# Tuning a nanobody against a SUMO-like domain

The target was a Rad60/SUMO-like domain-containing protein from Malvaceae.

Target sequence: MTKIKGLSRVKEEDPIVVKVQGQTQANTLNYWMGRNTPLRFLMLDYCERTGAVFEYTRFHVDGLRISSTKTPHDLEMEDGDIIDANSNQSGG

Starting nanobody, numbered sequentially rather than by an antibody scheme: QVQLQESGGGLVQAGGSLRLSCAASGNTSSISRTGWYRQAPGKERELVASITSGGSTSYADSVKGRFTISRDNAKNTVYLQMNSLKPEDTAVYYCAAGEPPPGLSPSSGLYQIYYWGQGTQVTVSS

Predicted complex (target, then binder):
Amino acid sequence: MTKIKGLSRVKEEDPIVVKVQGQTQANTLNYWMGRNTPLRFLMLDYCERTGAVFEYTRFHVDGLRISSTKTPHDLEMEDGDIIDANSNQSGG
Amino acid sequence: QVQLQESGGGLVQAGGSLRLSCAASGNTSSISRTGWYRQAPGKERELVASITSGGSTSYADSVKGRFTISRDNAKNTVYLQMNSLKPEDTAVYYCAAGEPPPGLSPSSGLYQIYYWGQGTQVTVSS
Repeated sequence: MTKIKGLSRVKEEDPIVVKVQGQTQANTLNYWMGRNTPLRFLMLDYCERTGAVFEYTRFHVDGLRISSTKTPHDLEMEDGDIIDANSNQSGG
Repeated sequence: QVQLQESGGGLVQAGGSLRLSCAASGNTSSISRTGWYRQAPGKERELVASITSGGSTSYADSVKGRFTISRDNAKNTVYLQMNSLKPEDTAVYYCAAGEPPPGLSPSSGLYQIYYWGQGTQVTVSS
């Protein structure tokens, strides 16, 4: 029964905090996130709130670019882990 | 605009208990998850427990069986009951609140954290 209507129930038992760190402190956001939630949701919300363009924003954990289809579980992320967000925009 | 006010911290002997309160005021209807974090000197802030507006709870492994998070919807207050306290529980405890991004439900498991309290010190002596 792993792929039907019961999706997401297990994720609520063990969320982590993920910090998304942009080029400025104004572009640093914190999320509670289930370990099996695709990072696409976090990336899209981050871009929407910061005004970044999703297609031109890259996300990295420990310097490695991450795919939006991955989950914190897939990347072995832990509570407090940091995702770096960089766009093709020169800062002031 | 939401304000969070922690209370209930203090000094307690090992094996003792404390109850922390996180009272929310202002435009609180958007809050769908409230959580407790702690930060010991020289360490990063870590999740302790959280609870959704629907009552779903989550706990760090280090506190399971000892800490209980609960909520009183009428008072817009979330509580952390801390039992069997150990010296390693010594930290500043912070309350935080968040909501799912637009278009996502709480079942998605994603909450943007909007508000943080100022913290309350808990010190557990041996």

All structures and binding effects here were computed, not measured, so read them as predictions.

## 1. R33F, S107W and L110R

The starting nanobody was the first reference, meaning the best design so far. Its Arg33, in CDR1, rested against target Trp32. In CDR3, Ser107 had no lasting contact, while Leu110 sat among target Tyr31, Met33, Phe41 and Leu42.

The variant's predicted binding fell far short of the reference's, and no reliable bound structure emerged. Putting a charge into Leu110's hydrophobic pocket was a likely cause, though the substitutions were not separated.

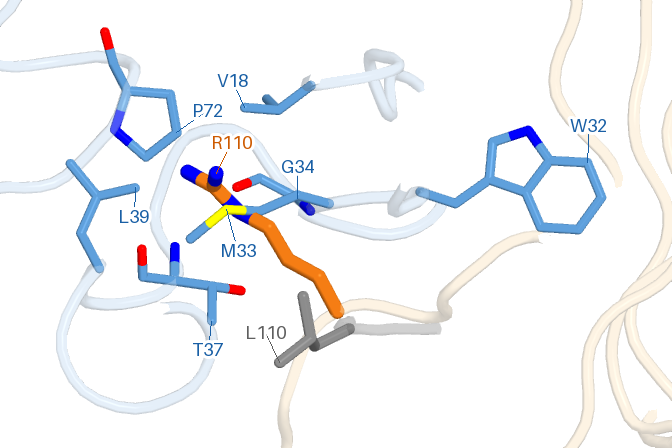
L110R overlaid on the earlier design's pose, with the old side chain gray, the new one orange, and target residues including Trp32, Met33 and Thr37 blue. In every panel, a dashed line is a polar contact in that particular model; a bond that most other predictions lack is treated as absent in the text.

## 2. G35A and L104Y

Binder Gly35, in CDR1, grazed target Trp32, and Leu104, in CDR3, leaned on target Phe41. The variant was predicted to engage the target less strongly than the reference did. Its placement was uncertain, but either larger side chain may have crowded its surroundings.

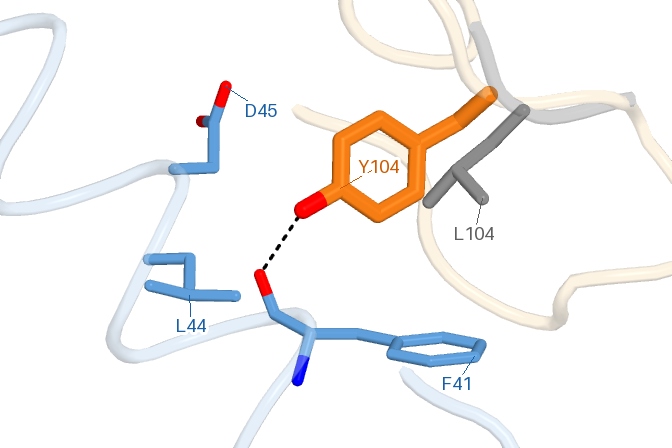
L104Y beside target Phe41, Leu44 and Asp45.

## 3. L110Y and Y114D

In CDR3, Leu110 filled the hydrophobic pocket, and Tyr114 lay against target Arg49 and hydrogen-bonded to it. The computed verdict was a greatly impaired binder, with no dependable pose. Tyrosine may have been too bulky for the pocket, and aspartate, despite its complementary charge, may have been too short to replace Tyr114.

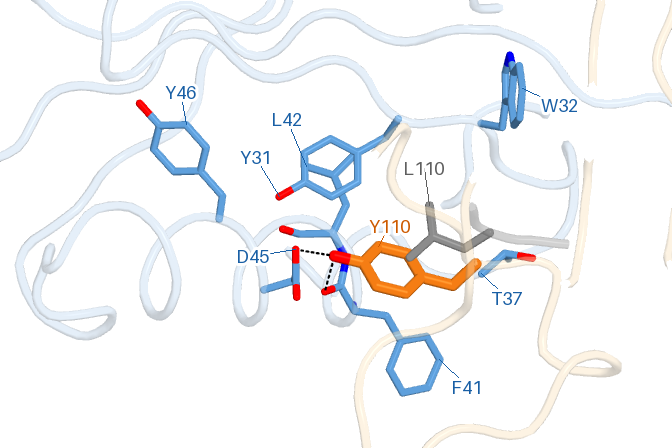
L110Y among target residues including Tyr31, Phe41 and Leu42.

## 4. R33L

This substitution changed only Arg33, the CDR1 residue resting on target Trp32. The modeled interface was plausibly much less stable afterward, and the nanobody could not be placed with confidence. In this background, arginine's reach or charge apparently mattered, perhaps because target Glu12 lay nearby.

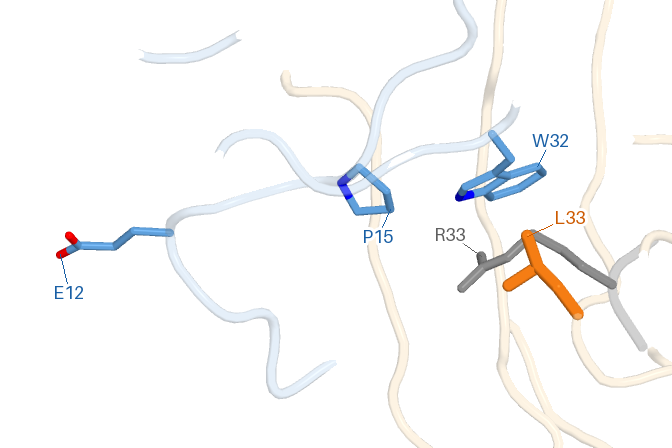
R33L with target Glu12, Pro15 and Trp32.

## 5. Y111V

Tyr111, in CDR3, met target Trp32 through both packing and a hydrogen bond between backbones. The variant's predicted binding paralleled that of the reference, which stayed unchanged.

Valine kept both interactions, and binder Arg33 gained contact with target Pro15. The aromatic ring therefore seemed dispensable in this design.

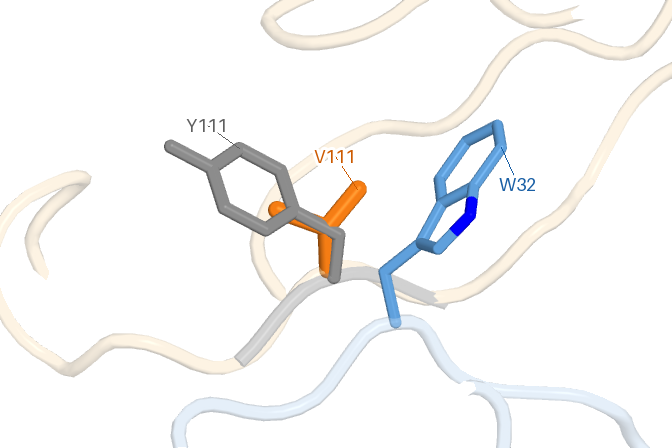
Y111V against target Trp32.

## 6. T34L and S108Y

Binder Thr34, in CDR1, only brushed target Trp32, while Ser108, in CDR3, made a backbone hydrogen bond to target Thr37. The variant was predicted to engage the target more strongly, and it became the reference.

Tyr108 kept that bond and added packing against target Phe41, whereas Leu34 stayed peripheral. Target Arg49 gained a salt bridge with binder Glu99 and lost its packing with Tyr114. The aromatic contact offered a reasonable explanation, but neither substitution was tried alone.

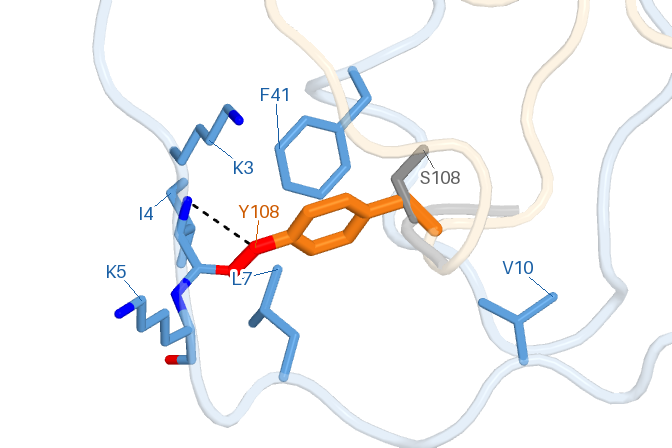
S108Y with target Phe41 and N-terminal residues including Ile4, Leu7 and Val10.

## 7. Y108M and Q112I

In CDR3, Tyr108 contacted target Thr37 and Phe41, while Gln112 lay against target Tyr31 and Arg49, hydrogen-bonding to the latter. The predicted verdict was an equivalent binder, so the reference stood.

Met108 preserved tyrosine's contacts. Ile112 extended its packing to target Leu29 but lost the hydrogen bond, and binder Glu99 lost its salt bridge. Added hydrophobic contact may have offset the polar losses.

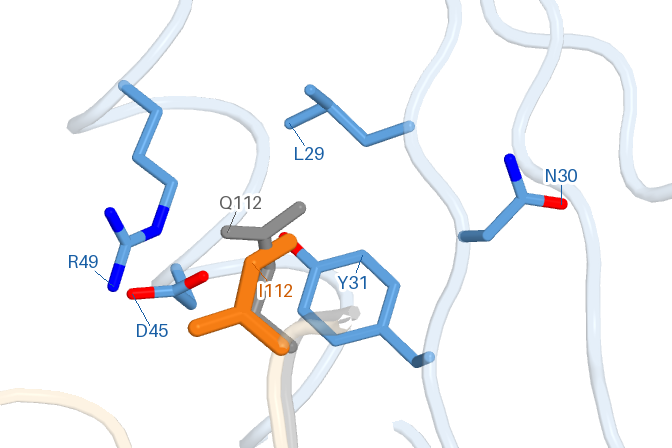
Q112I near target Leu29, Tyr31 and Arg49.

## 8. R33L, P100L and G109E

In the reference, binder Arg33 touched target Trp32 and formed a salt bridge with target Glu12. In CDR3, Pro100 skimmed target Arg49, and Gly109 paired its backbone with target Gly34. The modeled interface after these substitutions was plausibly far more stable, and all three were carried forward.

Leu33 still touched Trp32, and Leu100 made no persistent contact. Glu109 kept the Gly34 pairing and added a backbone hydrogen bond to target Thr37. Binder Ser50 gained a hydrogen bond to Trp32, while binder Tyr37 and Ala96 stopped packing against it. Since R33L alone had been damaging, its effect probably depended on the substitutions made here or in variant 6.

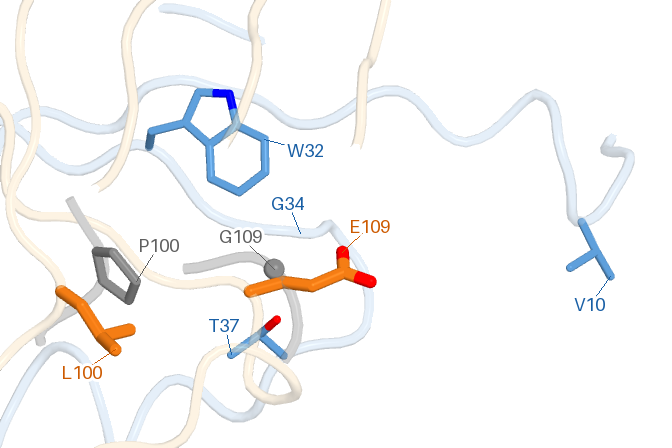
G109E and P100L, shown with target Val10, Trp32, Gly34 and Thr37.

## 9. L110M

Binder Leu110 still nestled among target Tyr31, Met33, Phe41 and Leu42. In predicted binding, the variant underperformed the reference.

Methionine touched the same residues, so the contacts did not explain the loss. Its flexible, unbranched chain may have fitted less snugly.

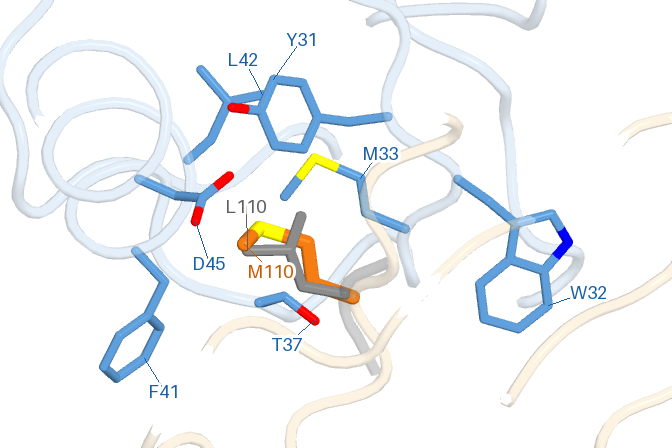
L110M among target Tyr31, Met33, Phe41 and Leu42.

## 10. S50G and Y111I

Ser50, in CDR2, and Tyr111, in CDR3, both packed against target Trp32 and hydrogen-bonded to it, Tyr111 through the backbone. The variant was expected to engage the target far less strongly than the reference did, and it yielded no trustworthy complex. Trimming both side chains may have left Trp32 poorly supported.

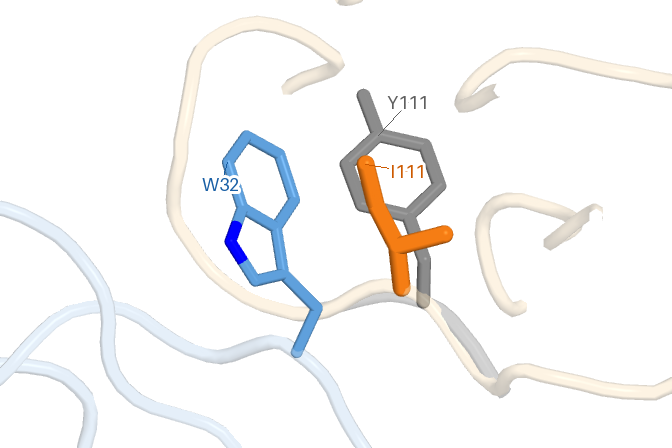
Y111I next to target Trp32.

## 11. Y111T

Here binder Tyr111, the backbone partner and packing neighbor of target Trp32, was replaced alone. The computed verdict was a severely impaired binder, without a settled pose. Small, polar threonine probably covered the tryptophan poorly. Similarly sized valine had been tolerated, however, so polarity or the changed background may have mattered.

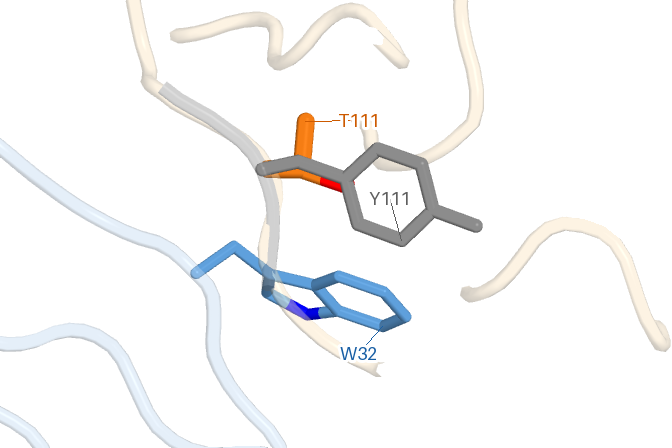
Y111T beside target Trp32.

## 12. L104A, E109L and Q112N

Within CDR3, Leu104 touched target Phe41, Glu109 made backbone hydrogen bonds to target Gly34 and Thr37, and Gln112 met target Tyr31 and Arg49. The predicted interface was plausibly much less stable, and its geometry was unresolved. Shorter side chains at 104 and 112 might have fallen short of their partners, although losing Glu109 could also have contributed.

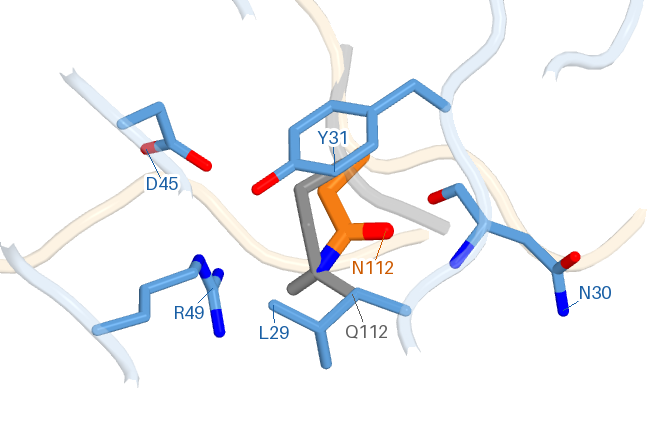
Q112N near target Asn30, Tyr31 and Arg49.

## 13. L33E, E99D and P101V

Binder Leu33 lay against target Trp32. In CDR3, Glu99 formed the salt bridge with target Arg49, and Pro101 rested on target Asp45.

The variant's predicted binding trailed the reference's by a wide margin, with no convincing pose. A negative charge beside Trp32, a shorter reach toward Arg49 or a looser loop could each have been responsible.

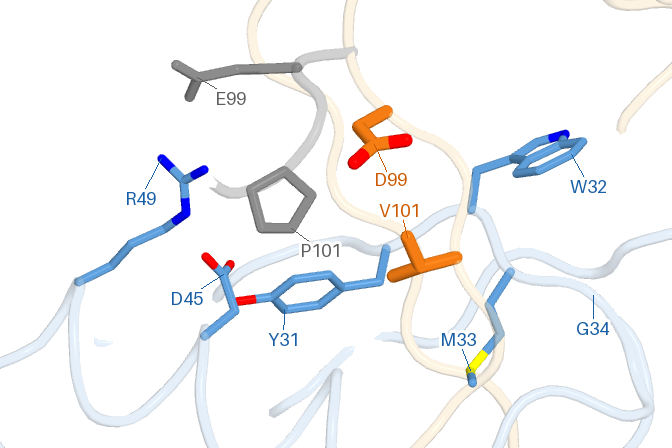
P101V and E99D overlaid on the earlier design's pose, with target residues including Tyr31, Asp45 and Arg49.

## 14. Y111I

Binder Tyr111, lying against target Trp32, again became isoleucine, this time with Ser50 intact. The variant was predicted to engage the target far less strongly than the reference did, and no clear binding mode emerged.

Y111I was thus damaging without S50G. Because isoleucine is hydrophobic, polarity alone could not explain the results at this position. The newer background may have relied on the aromatic ring more than the starting design did.

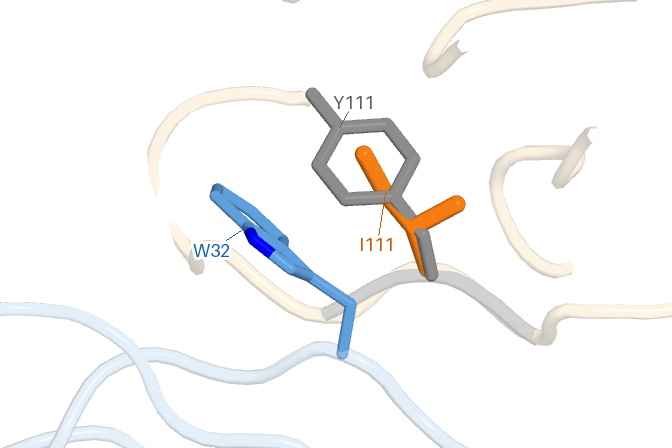
Y111I alongside target Trp32.

## 15. L110T

This substitution returned to binder Leu110, in the pocket lined by target Tyr31, Met33, Phe41 and Leu42. The modeled verdict was a greatly impaired binder that could not be positioned reliably. Threonine was probably too small and polar for a site that seemed to suit leucine's particular shape.

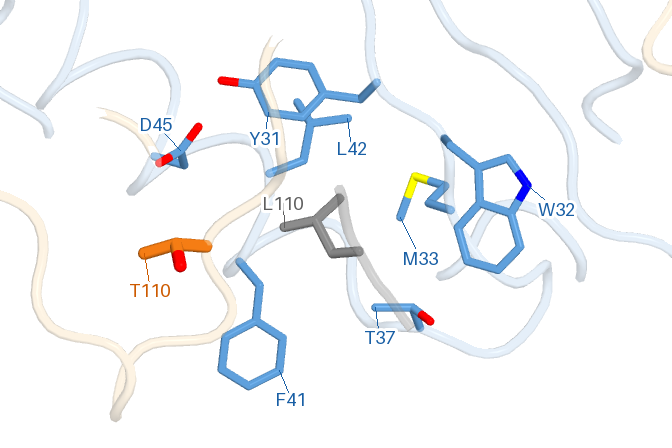
L110T overlaid on the earlier design's pose, among target Tyr31, Met33, Phe41 and Leu42.

## 16. S32A

Binder Ser32, in CDR1, had no consistent contact with the target. The predicted interface after S32A was plausibly more stable, and the variant became the reference.

Ala32 made no lasting contact either, but binder Gln112 gained a hydrogen bond to the backbone of target Asn30. Any benefit was presumably indirect, perhaps through loop conformation.

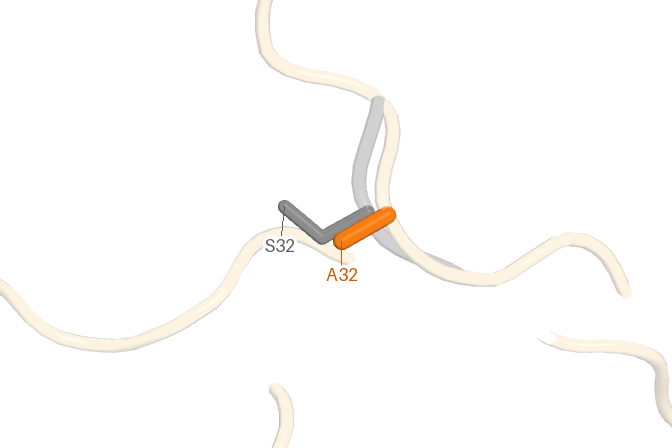
S32A, with no target residue close enough to be drawn.

## 17. L33R and S58N

Binder Leu33 contacted target Trp32, and Ser58, in CDR2, contacted target Pro15. In predicted binding, the variant greatly underperformed the reference.

Both new residues kept those partners, and binder Tyr37 and Ala96 regained their packing against Trp32. However, Ser50 lost its hydrogen bond to Trp32, and framework Leu47 lost its contacts with target Pro15 and Asp79. This partly reversed the rearrangement in variant 8, suggesting that position 33 influenced how the nanobody sat, though S58N could have shared the blame.

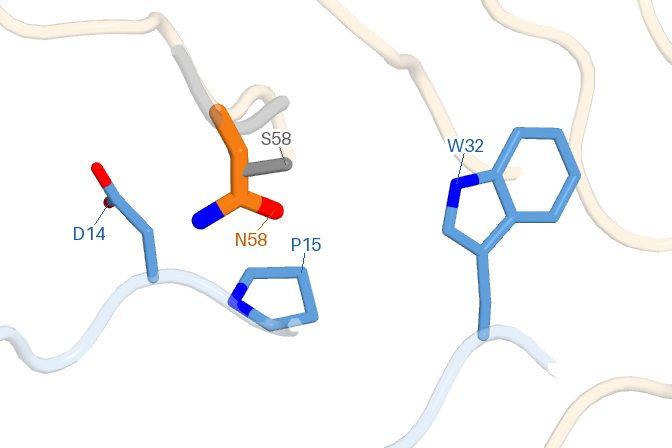
S58N with target Asp14, Pro15 and Trp32.

## 18. P102L

Pro102, in CDR3, made only glancing contact with target Asp45 and Arg49. The variant was predicted to engage the target much less strongly than the reference did.

Leu102 gained a backbone hydrogen bond to Asp45 and packing against target Glu48, and some contacts formed elsewhere. Yet binder Leu34 displaced Leu33 as a partner of target Trp32, and Leu47 again lost target Pro15 and Asp79. Removing a rigid proline may have reshaped CDR3 at the expense of the wider fit.

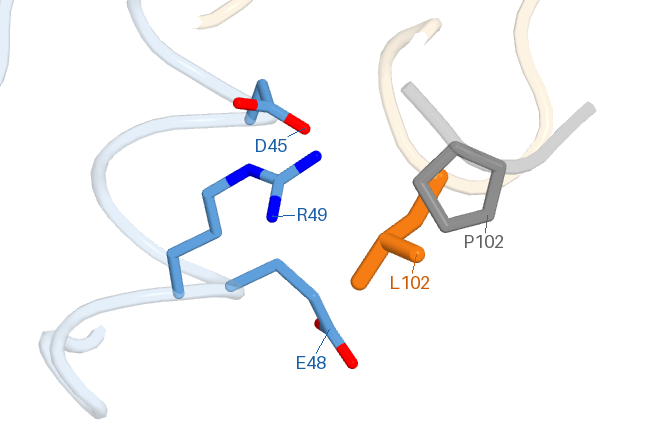
P102L near target Asp45, Glu48 and Arg49.

## The final design and what the target wants

Variant 16 was the best overall and was predicted to bind far better than the starting nanobody. It carried S32A, R33L, T34L, P100L, S108Y and G109E.

Final sequence: QVQLQESGGGLVQAGGSLRLSCAASGNTSSIALLGWYRQAPGKERELVASITSGGSTSYADSVKGRFTISRDNAKNTVYLQMNSLKPEDTAVYYCAAGELPPGLSPSYELYQIYYWGQGTQVTVSS

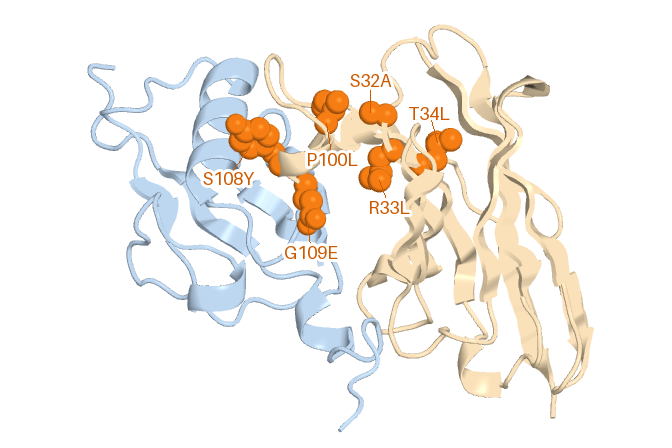
The whole final complex, with the target pale blue, the binder pale orange, and side chains that differ from the start as orange spheres.

The predictions favored a CDR3 running along the target's strand, with the backbones of binder Glu109, Tyr111 and Ile113 bonded to target Gly34, Trp32 and Asn30, respectively. Within that stretch, position 110 needed leucine for the hydrophobic pocket between strand and helix, where even methionine fell short.

Around target Trp32, the preferred arrangement combined aromatic Tyr111, hydrophobic Leu33 and hydrogen-bonding Ser50, although the preferences at 33 and 111 appeared to depend on background. On the helix, target Phe41 suited hydrophobic partners: Leu104 and tyrosine, or possibly methionine, at 108. Target Arg49 was served by acidic Glu99 and polar Gln112.

The predictions argued against charged, polar or oversized residues at 110, smaller side chains at 111 in the later designs, and trading Pro102 for leucine. They also disfavored variants that pulled framework Leu47 away from target Pro15 and Asp79, even when new contacts appeared elsewhere.